The starting design was an antibody Fv, modelled with both chains against the N-terminal domain of a bacterial UDP-glucose/GDP-mannose dehydrogenase family protein.

Target: MSITVAGTGYVGLVTGVCLAELGHQVTCIDIQEEKIETLQAGHSPIYEPGLEPLLQNNLSSGRLDFTTDSQSAHK

Starting design: VH: QVQLVQSGAEVKKPGASVKVSCKASGFTSNVYVIHWVRQAPGQRLEWMGWILFNEGYTIYDAKFQGRVTITRDTSASTAYMELSSLRSEDTAVYYCARNNYRTRGFDVWGQGTLVTVSS VL: DIVMTQSPDSLAVSLGERATINCKSSQSLLNIARGKNLLAWYQQKPGQPPKLLIYWASSRESGVPDRFSGSGSGTDFTLTISSLQAEDVAVYYCKQGNLYVTFGGGTKVEIK

Folding the sequences together gives this model.
């Protein structure tokens, strides 16, 4: 299932990672290029135990991605 | 104009270290990823690692883990790659390149830095 | 580790003819979330850094002539130069990478 998450604040990021961990295809969108670049690098801008390894695993599998472009988000 | 300008050629002896600089200019943000890639004479491109410039977060290829250190100086808009315990097979041109987060391509490359390791 | 294999190692093509370069990955390069393959092509001329040609397997970078095109999906990818020009003599590399990056071994294109 393909899911789009709007925003990469705490709630958006945790939700996106958790949905990807459940097996969904997740694209997280944020207008802030700096956040997107940080997240694409597999580095979490927030501290949450266990989050960063899950972020990296789901990025590597291709289930999770981050972009500023709402039109390029997977449908 | 977006540019990456690298430090000049270096000649080193086996066992020494080299530190190559890569100065960014024309970038609108300090949040970007710089990759380091080397190419021995007549050989393929070989990825070494990258740095998330603003945070200093790095990932290295396993082959270089323990010998390579990628750092940056945010006030100078400059990334560095240091390779230790040099051997003759480390003779190569070393490139820095910017990853574009939209295309995931390396769209800006430094001019390359020749490092020659000889006795 | 993802292995990237290019073929052929070298290719001689007459001016104006089609050049075809293949790249195979040991694992799928599909970014499932984006529905696109994370594969790029670079051109490198002697004494110069590589130049980005194609990204996301088939998208042409700005300023790259229309004669360059990328195709393929999953593990098999192709770079095509529809009508070879003299300035296209170079070595061409494919690249995969999200967190870890791997280049292909390169394909040297020459004028026959």
């Amino acid at each position: 299932m393909s899911i789009t998450v709007a925003g990469t604040g705490y709630v958006g990021l945790v939700t996106g990672v958790c949905l990807a961990e459940l097996g969904h295809q997740v694209t997280c969108i944020d207008i802030q290029e700096e956040k997107i670049e940080t997240l694409q690098a597999g580095h979490s801008p927030i501290y949450e135990p266990g989050l960063e390894p899950l972020l990296q695993n789901n990025l590597s599998s291709g289930r999770l991605d981050f972009t500023t472009d709402s039109q390029s988000a997977h449908k | 104009q977006v540019q990456l300008v690298q430090s000049g050629a270096e000649v080193k002896k086996p066992g020494a270290s080299v530190k190559v600089s890569c100065k960014a200019s024309g970038f609108t943000s300090n949040v970007y990823v710089i990759h380091w890639v080397r190419q021995a004479p007549g050989q393929r491109l070989e990825w070494m690692g990258w740095i998330l410039f603003n945070e200093g977060y790095t990932i290295y290829d396993a082959k270089f883990q323990g010998r390579v250190t990628i750092t940056r100086d945010t006030s100078a808009s400059t990334a560095y790659m240091e390779l230790s315990s040099l051997r003759s097979e480390d003779t190569a041109v070393y490139y820095c390149a910017r990853n574009n987060y939209r295309t995931r391509g390396f769209d800006v490359w430094g001019q390359g830095t020749l490092v020659t390791v000889s006795s | 580790d993802i292995v990237m294999t290019q073929s052929p190692d070298s290719l001689a093509v007459s001016l104006g003819e089609r050049a075809t370069i293949n790249c195979k990955s040991s694992q799928s390069l599909l970014n499932i979330a984006r529905g696109k393959n994370l594969l790029a092509w670079y051109q490198q001329k002697p004494g110069q850094p590589p130049k980005l040609l194609i990204y996301w397997a088939s998208s042409r970078e700005s300023g790259v002539p229309d004669r360059f095109s990328g195709s393929g999906s999953g593990t098999d990818f192709t770079l095509t130069i529809s009508s070879l020009q003299a300035e296209d003599v170079a070595v061409y590399y494919c690249k995969q990478g999200n967190l870890y990056v791997t280049f292909g071994g390169g394909t040297k294109v020459e004028i026959k």

With each chain numbered sequentially, the heavy loops lay along the target helix running from Glu33 to Ala41 and reached His43 beyond it. Light CDR-L1 met the strands bearing Thr27 and Asp65, with backbone hydrogen bonds to Thr27 and the loop residue Gly62. All structures and outcomes here came from comparing computed models, not from measurement. Each step was judged against the working design, the best so far, and its edits were dropped unless they improved on it.

The first step changed heavy valine 33, light lysine 36 and light asparagine 37 all to arginine, and the binder ended up much weaker in prediction. Heavy Val33 had only grazed target Glu37 and Ala41, and neither light residue had held a steady contact. The variant could not be placed reliably, leaving the cause open.

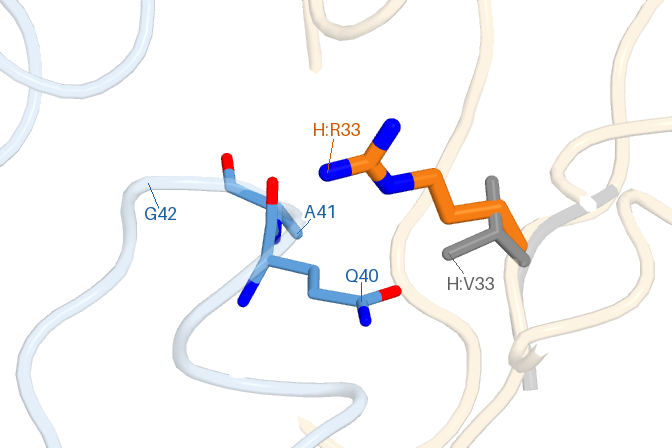
Heavy valine 33 to arginine, overlaid on the earlier pose near target Gln40, Ala41 and Gly42, with the old side chain gray, the new one orange and the target blue. The close-ups each come from a single predicted structure, whose polar contacts are dashed; the text counts only contacts that most of the models share.

Heavy valine 31 to alanine with light alanine 33 to isoleucine appeared to compromise predicted binding severely. Heavy Val31 had rested on target Glu34, while light Ala33 had lain against Leu64 and bonded through its backbone to Thr27 and Gly62. Lost packing or crowding could each explain why no convincing pose emerged.

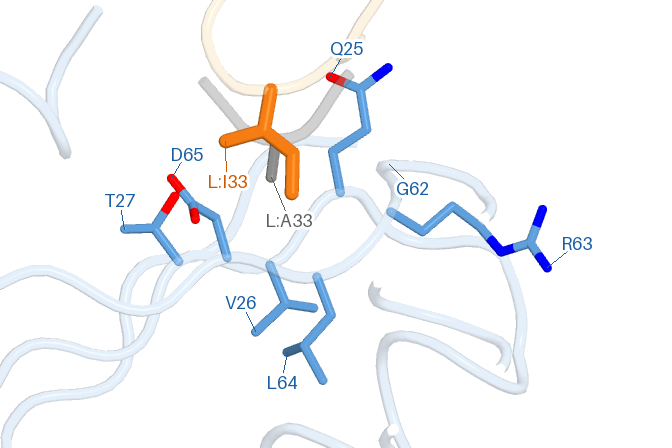
Light alanine 33 to isoleucine beside target Thr27, Gly62 and Leu64.

Modelling suggested that, with heavy valine 33 to arginine alone, the binder lost much of its affinity. A long, charged side chain replaced a compact one at the edge of the target helix, and the pose became uncertain. Valine's faint contacts did not explain so large a drop.

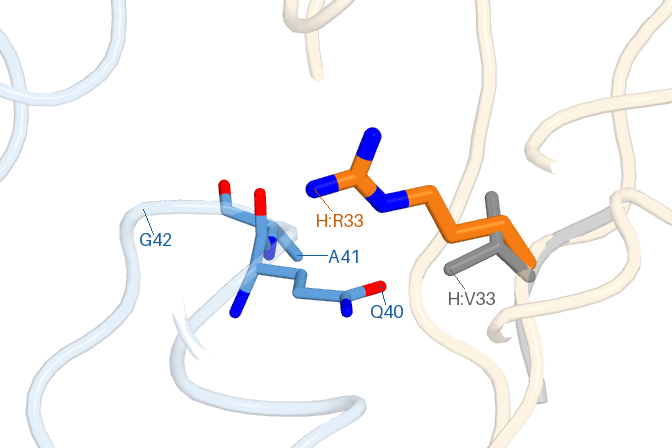
Heavy valine 33 to arginine, overlaid on the earlier pose by target Gln40, Ala41 and Gly42.

Heavy valine 31 to alanine, by itself, left a far weaker predicted binder with no settled pose. Alanine lacks the two methyl groups that valine could lay against target Glu34, so that small CDR-H1 contact probably mattered.

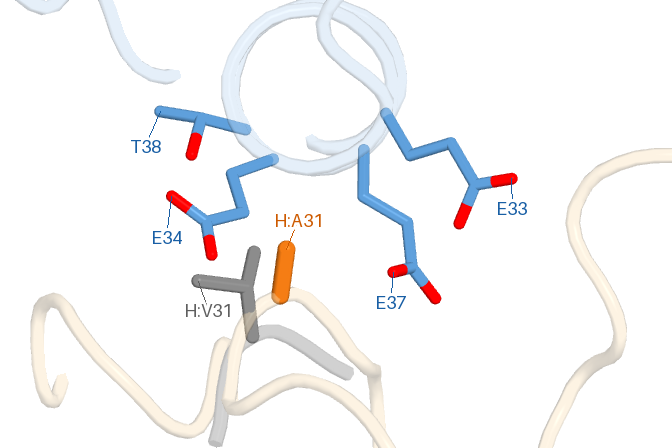
Heavy valine 31 to alanine, overlaid on the earlier pose near target Glu34 and Glu37.

Heavy isoleucine 59 to glutamine appeared to cut computed binding sharply. This CDR-H2 residue had only brushed target Ala41, and the variant had no dependable pose. A polar amide may have suited that nonpolar spot poorly, though the contacts gave little to go on.

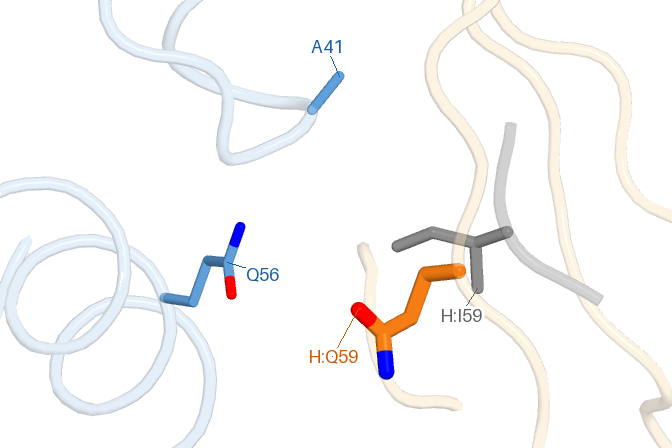
Heavy isoleucine 59 to glutamine near target Ala41 and Gln56.

Upon light alanine 33 to lysine, the model indicated a large loss of affinity. Alanine had sat close enough for its backbone to bond to target Thr27 and Gly62. A long, charged side chain was probably hard to fit there, and no clear pose remained.

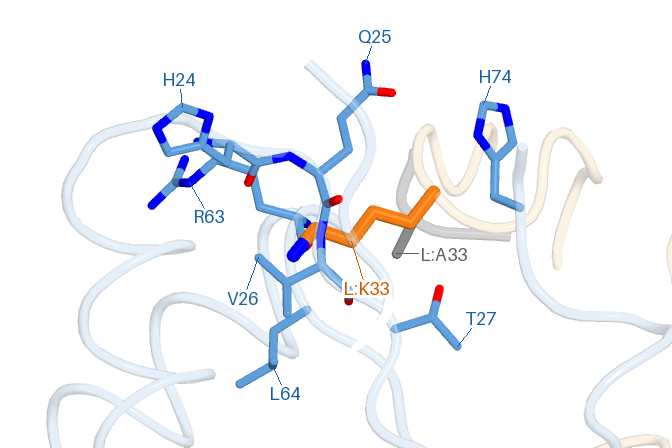
Light alanine 33 to lysine, overlaid on the earlier pose by target Gln25, Thr27 and Leu64.

Swapping heavy tyrosine 57 to aspartate, light asparagine 31 to leucine and light leucine 99 to isoleucine gave a much weaker predicted binder. Tyr57 had leaned on target His43 and hydrogen-bonded to Gln56, Leu99 had covered Ala41 and Gln56, and Asn31 had skimmed Gly62 and Asp65. Aspartate may have been repelled by nearby target Glu52, but the pose was unresolved and no edit was isolated.

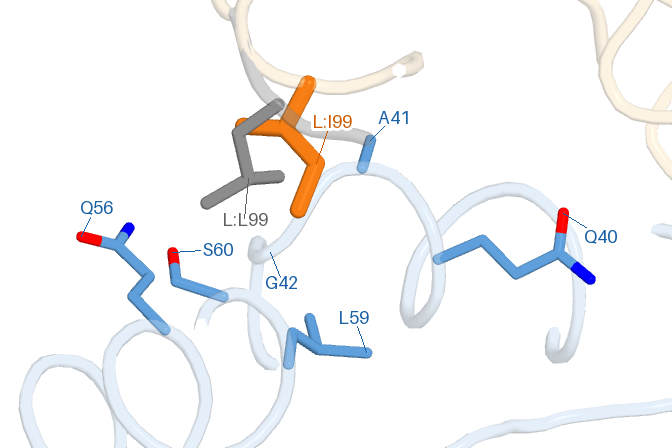
Light leucine 99 to isoleucine, overlaid on the earlier pose near target Ala41, Gln56 and Leu59.

Light lysine 36 and asparagine 37, both to arginine, appeared to reduce predicted binding. Neither original residue had touched the target consistently, and the variant could not be positioned with confidence, so the contacts offered no explanation.

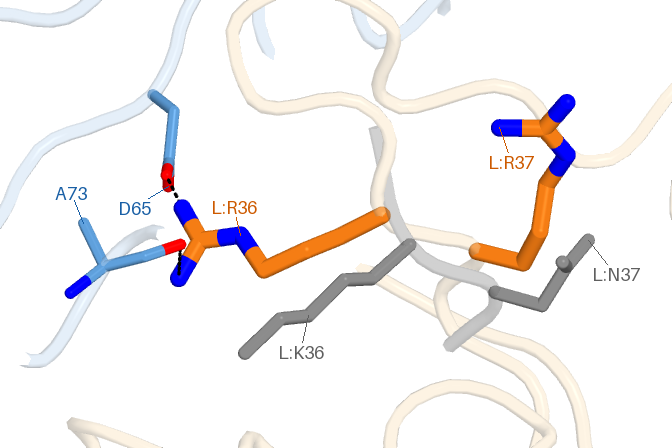
Light lysine 36 and asparagine 37 to arginine, with target Asp65 and Ala73.

Modelling suggested that, upon heavy tyrosine 57 to arginine and light lysine 36 to arginine, the binder gained affinity, and this became the working design. Arg57 gave up tyrosine's bond to target Gln56 but still lay against His43, now hydrogen-bonding to it and forming a salt bridge with Glu52. Heavy Leu52 also reached Ala41. Light Arg36 made no steady contact, so Arg57 was the likelier contributor, though it was not tested alone.

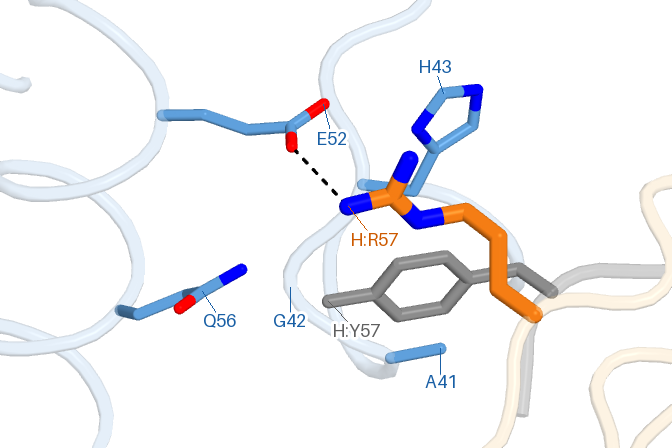
Heavy tyrosine 57 to arginine among target His43, Glu52 and Gln56.

With heavy tyrosine 101 to tryptophan and light alanine 33 to valine, the binder came out weaker in the model. Trp101 still covered the target helix but lost tyrosine's hydrogen bonds to Glu33 and Gln40. Light Val33 touched more of the strands and kept the Gly62 bond, yet lost the one to Thr27, while light Arg34 lost a bond to Ser72. The extra packing apparently did not repay the lost hydrogen bonds.

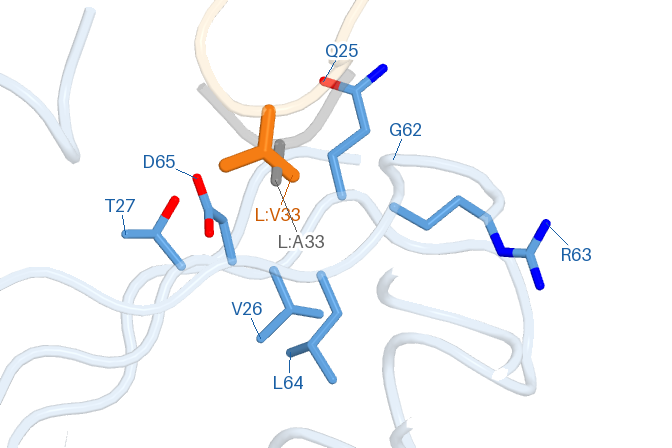
Light alanine 33 to valine against target Thr27, Gly62 and Leu64.

Heavy serine 29, heavy valine 33 and light asparagine 37, all to arginine, appeared to boost predicted binding and were carried forward. Arg29 traded serine's hydrogen bond to target Glu34 for a salt bridge with Glu37. Heavy Arg33 rested on Ala41 and made a backbone hydrogen bond with Glu37, while light Arg37 found no steady partner. Heavy Arg33 had done badly alone in the starting design, so its effect seemed to depend on the surrounding edits.

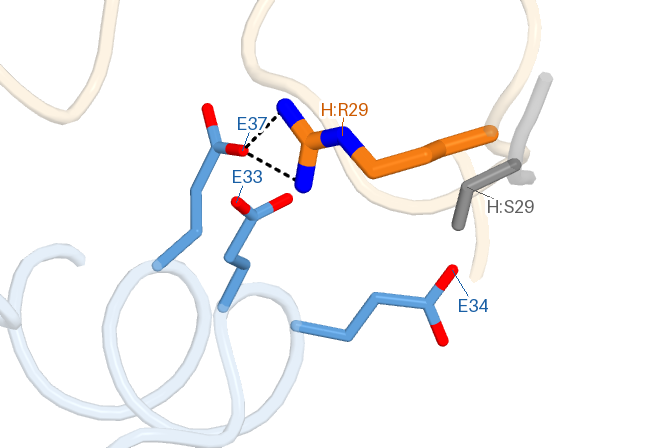
Heavy serine 29 to arginine near target Glu33, Glu34 and Glu37.

Upon heavy arginine 29 to serine, heavy glutamate 55 to phenylalanine and light isoleucine 32 to serine, modelled affinity fell steeply. Phe55 added packing on target Thr38 to its His43 contact, and Ser32 bonded to Thr27 and Gly62, where isoleucine had only lain against Asp65. Ser29, however, merely grazed Glu34. Losing the Glu37 salt bridge was a plausible cause, though the other edits could have shared in it.

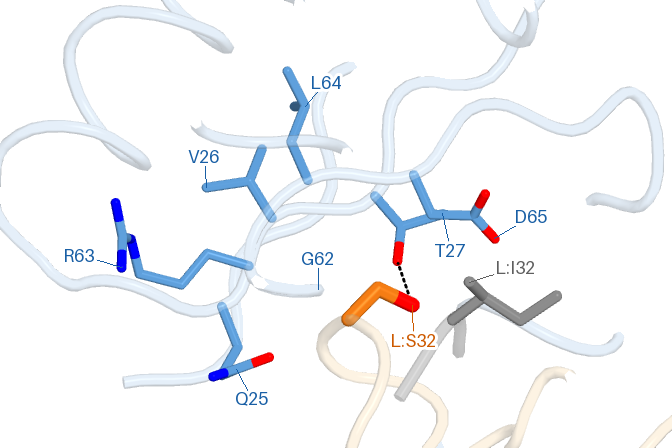
Light isoleucine 32 to serine by target Thr27, Gly62 and Asp65, with the old binder overlaid on the new pose.

Changing light leucine 38 to tyrosine produced a far weaker predicted binder with no reliable pose. Leucine had made no lasting target contact, so any effect was probably indirect, perhaps a larger ring disturbing the base of CDR-L1.

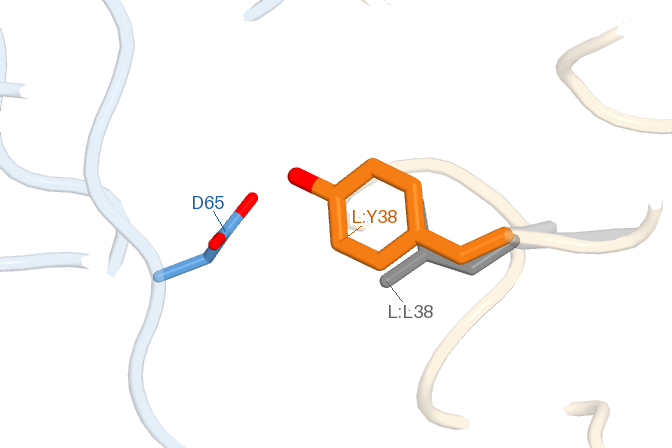
Light leucine 38 to tyrosine, overlaid on the earlier pose with target Asp65.

Heavy leucine 52 to valine with light leucine 99 to isoleucine appeared to damage computed binding badly. The leucines had flanked target Ala41, the heavy one also touching Thr38 and the light one Gln56 and Leu59. Side chains branching nearer the backbone may have fitted less well, but the model gave no firm pose to check.

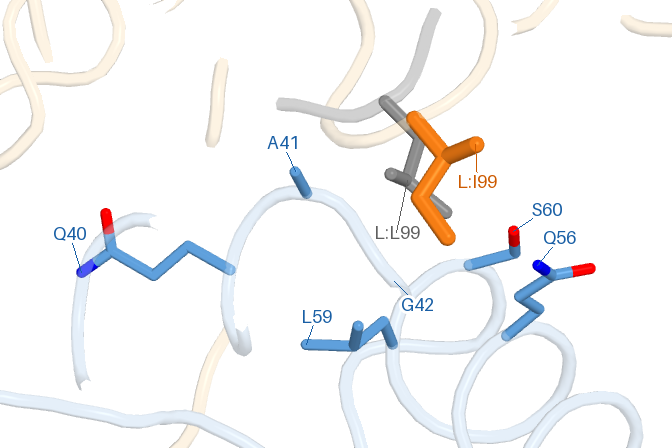
Light leucine 99 to isoleucine near target Ala41, Gln56 and Leu59.

Modelling suggested that, upon heavy arginine 57 to tyrosine and light arginine 36 to lysine, the binder lost a great deal of affinity. Arg57 had engaged target His43 and Glu52, and Arg36 had by now acquired a salt bridge to Asp69 and a hydrogen bond to Ser72. The pose dissolved without them, supporting the pair without separating their roles.

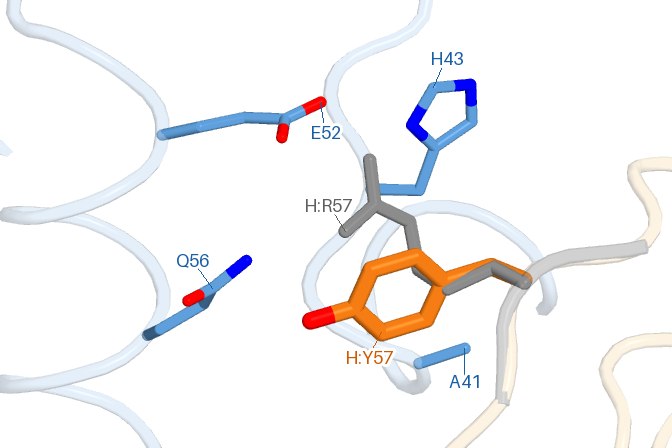
Heavy arginine 57 to tyrosine, overlaid on the earlier pose by target His43 and Glu52.

With heavy arginine 33 to serine and light isoleucine 32 to tyrosine, the binder ended up much weaker by prediction. Ser33 lost the packing on target Ala41 and the bond with Glu37. Tyr32 lay against Gly62 as well as Asp65 but made no hydrogen bond. Either the lost helix contact or the added bulk could have been responsible.

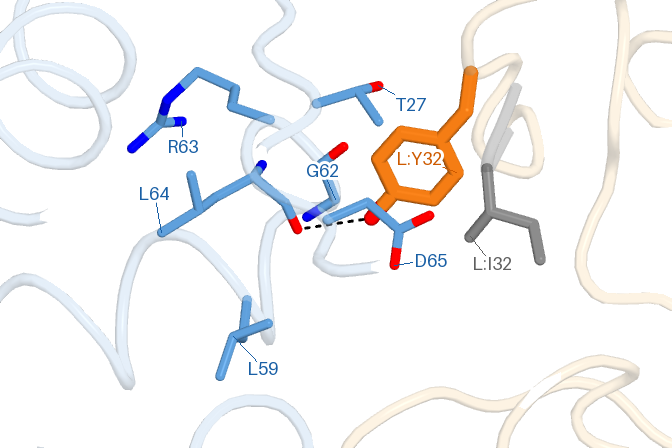
Light isoleucine 32 to tyrosine near target Gly62 and Asp65.

Light isoleucine 32 to glycine appeared to strengthen predicted binding and was kept. The packing on target Asp65 gave way to backbone hydrogen bonds with Gln25 and Gly62, and light Asn31 now bonded to Asp65. Removing the side chain probably let the loop settle against the strands. Serine had also restored the Gly62 bond, but its companion edits obscured any benefit.

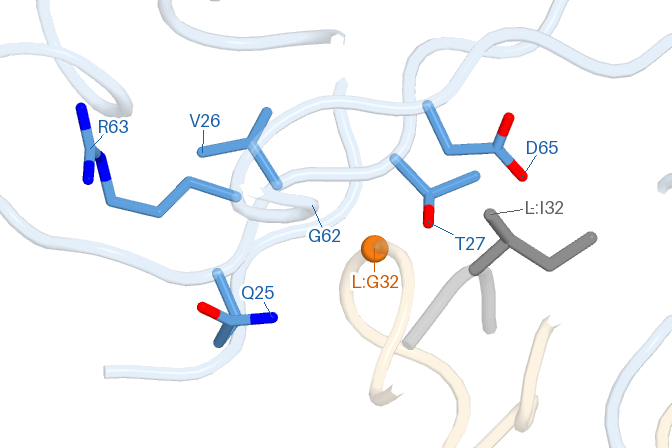
Light isoleucine 32 to glycine by target Gln25, Gly62 and Asp65, with the old binder overlaid on the new pose.

That design was the best overall, with a confidently modelled interface and far better predicted binding than the start. It carried heavy Arg29, Arg33 and Arg57, and light Gly32, Arg36 and Arg37.

Final design: VH: QVQLVQSGAEVKKPGASVKVSCKASGFTRNVYRIHWVRQAPGQRLEWMGWILFNEGRTIYDAKFQGRVTITRDTSASTAYMELSSLRSEDTAVYYCARNNYRTRGFDVWGQGTLVTVSS VL: DIVMTQSPDSLAVSLGERATINCKSSQSLLNGARGRRLLAWYQQKPGQPPKLLIYWASSRESGVPDRFSGSGSGTDFTLTISSLQAEDVAVYYCKQGNLYVTFGGGTKVEIK

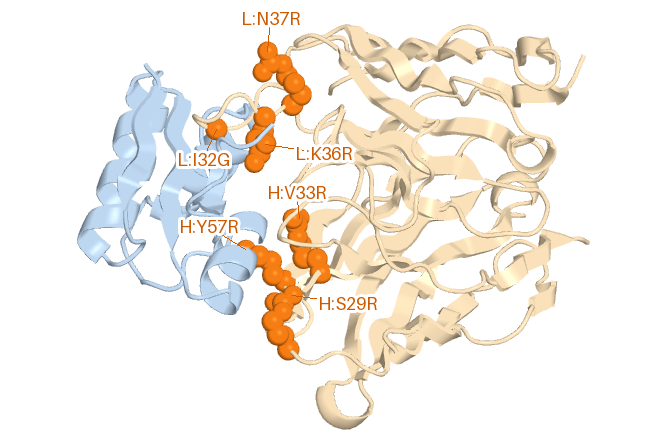
The final complex, with the target pale blue, the binder pale orange and the changed side chains as orange spheres.

The predictions favored arginines that reached the target's acidic residues: heavy 29 and 102 at Glu33, heavy 29 also at Glu37, heavy 57 at Glu52, heavy 104 at Asp65 and light 36 at Asp69. Positive charge without a partner was no dependable gain, and the added arginines helped only in combinations. Along the helix, the models favored keeping heavy Val31 on Glu34, heavy Tyr101 with its hydrogen bonds, and heavy Trp50, heavy Leu52 and light Leu99 around Ala41. Against the strands, they preferred a small CDR-L1 tip, light Gly32 and Ala33, with its backbone bonding to Gln25, Thr27 and Gly62. They argued against bulk at that tip, trimming heavy Val31, a polar replacement for heavy Ile59 and an aromatic one for light Leu38, even though those last two residues had little or no contact with the target.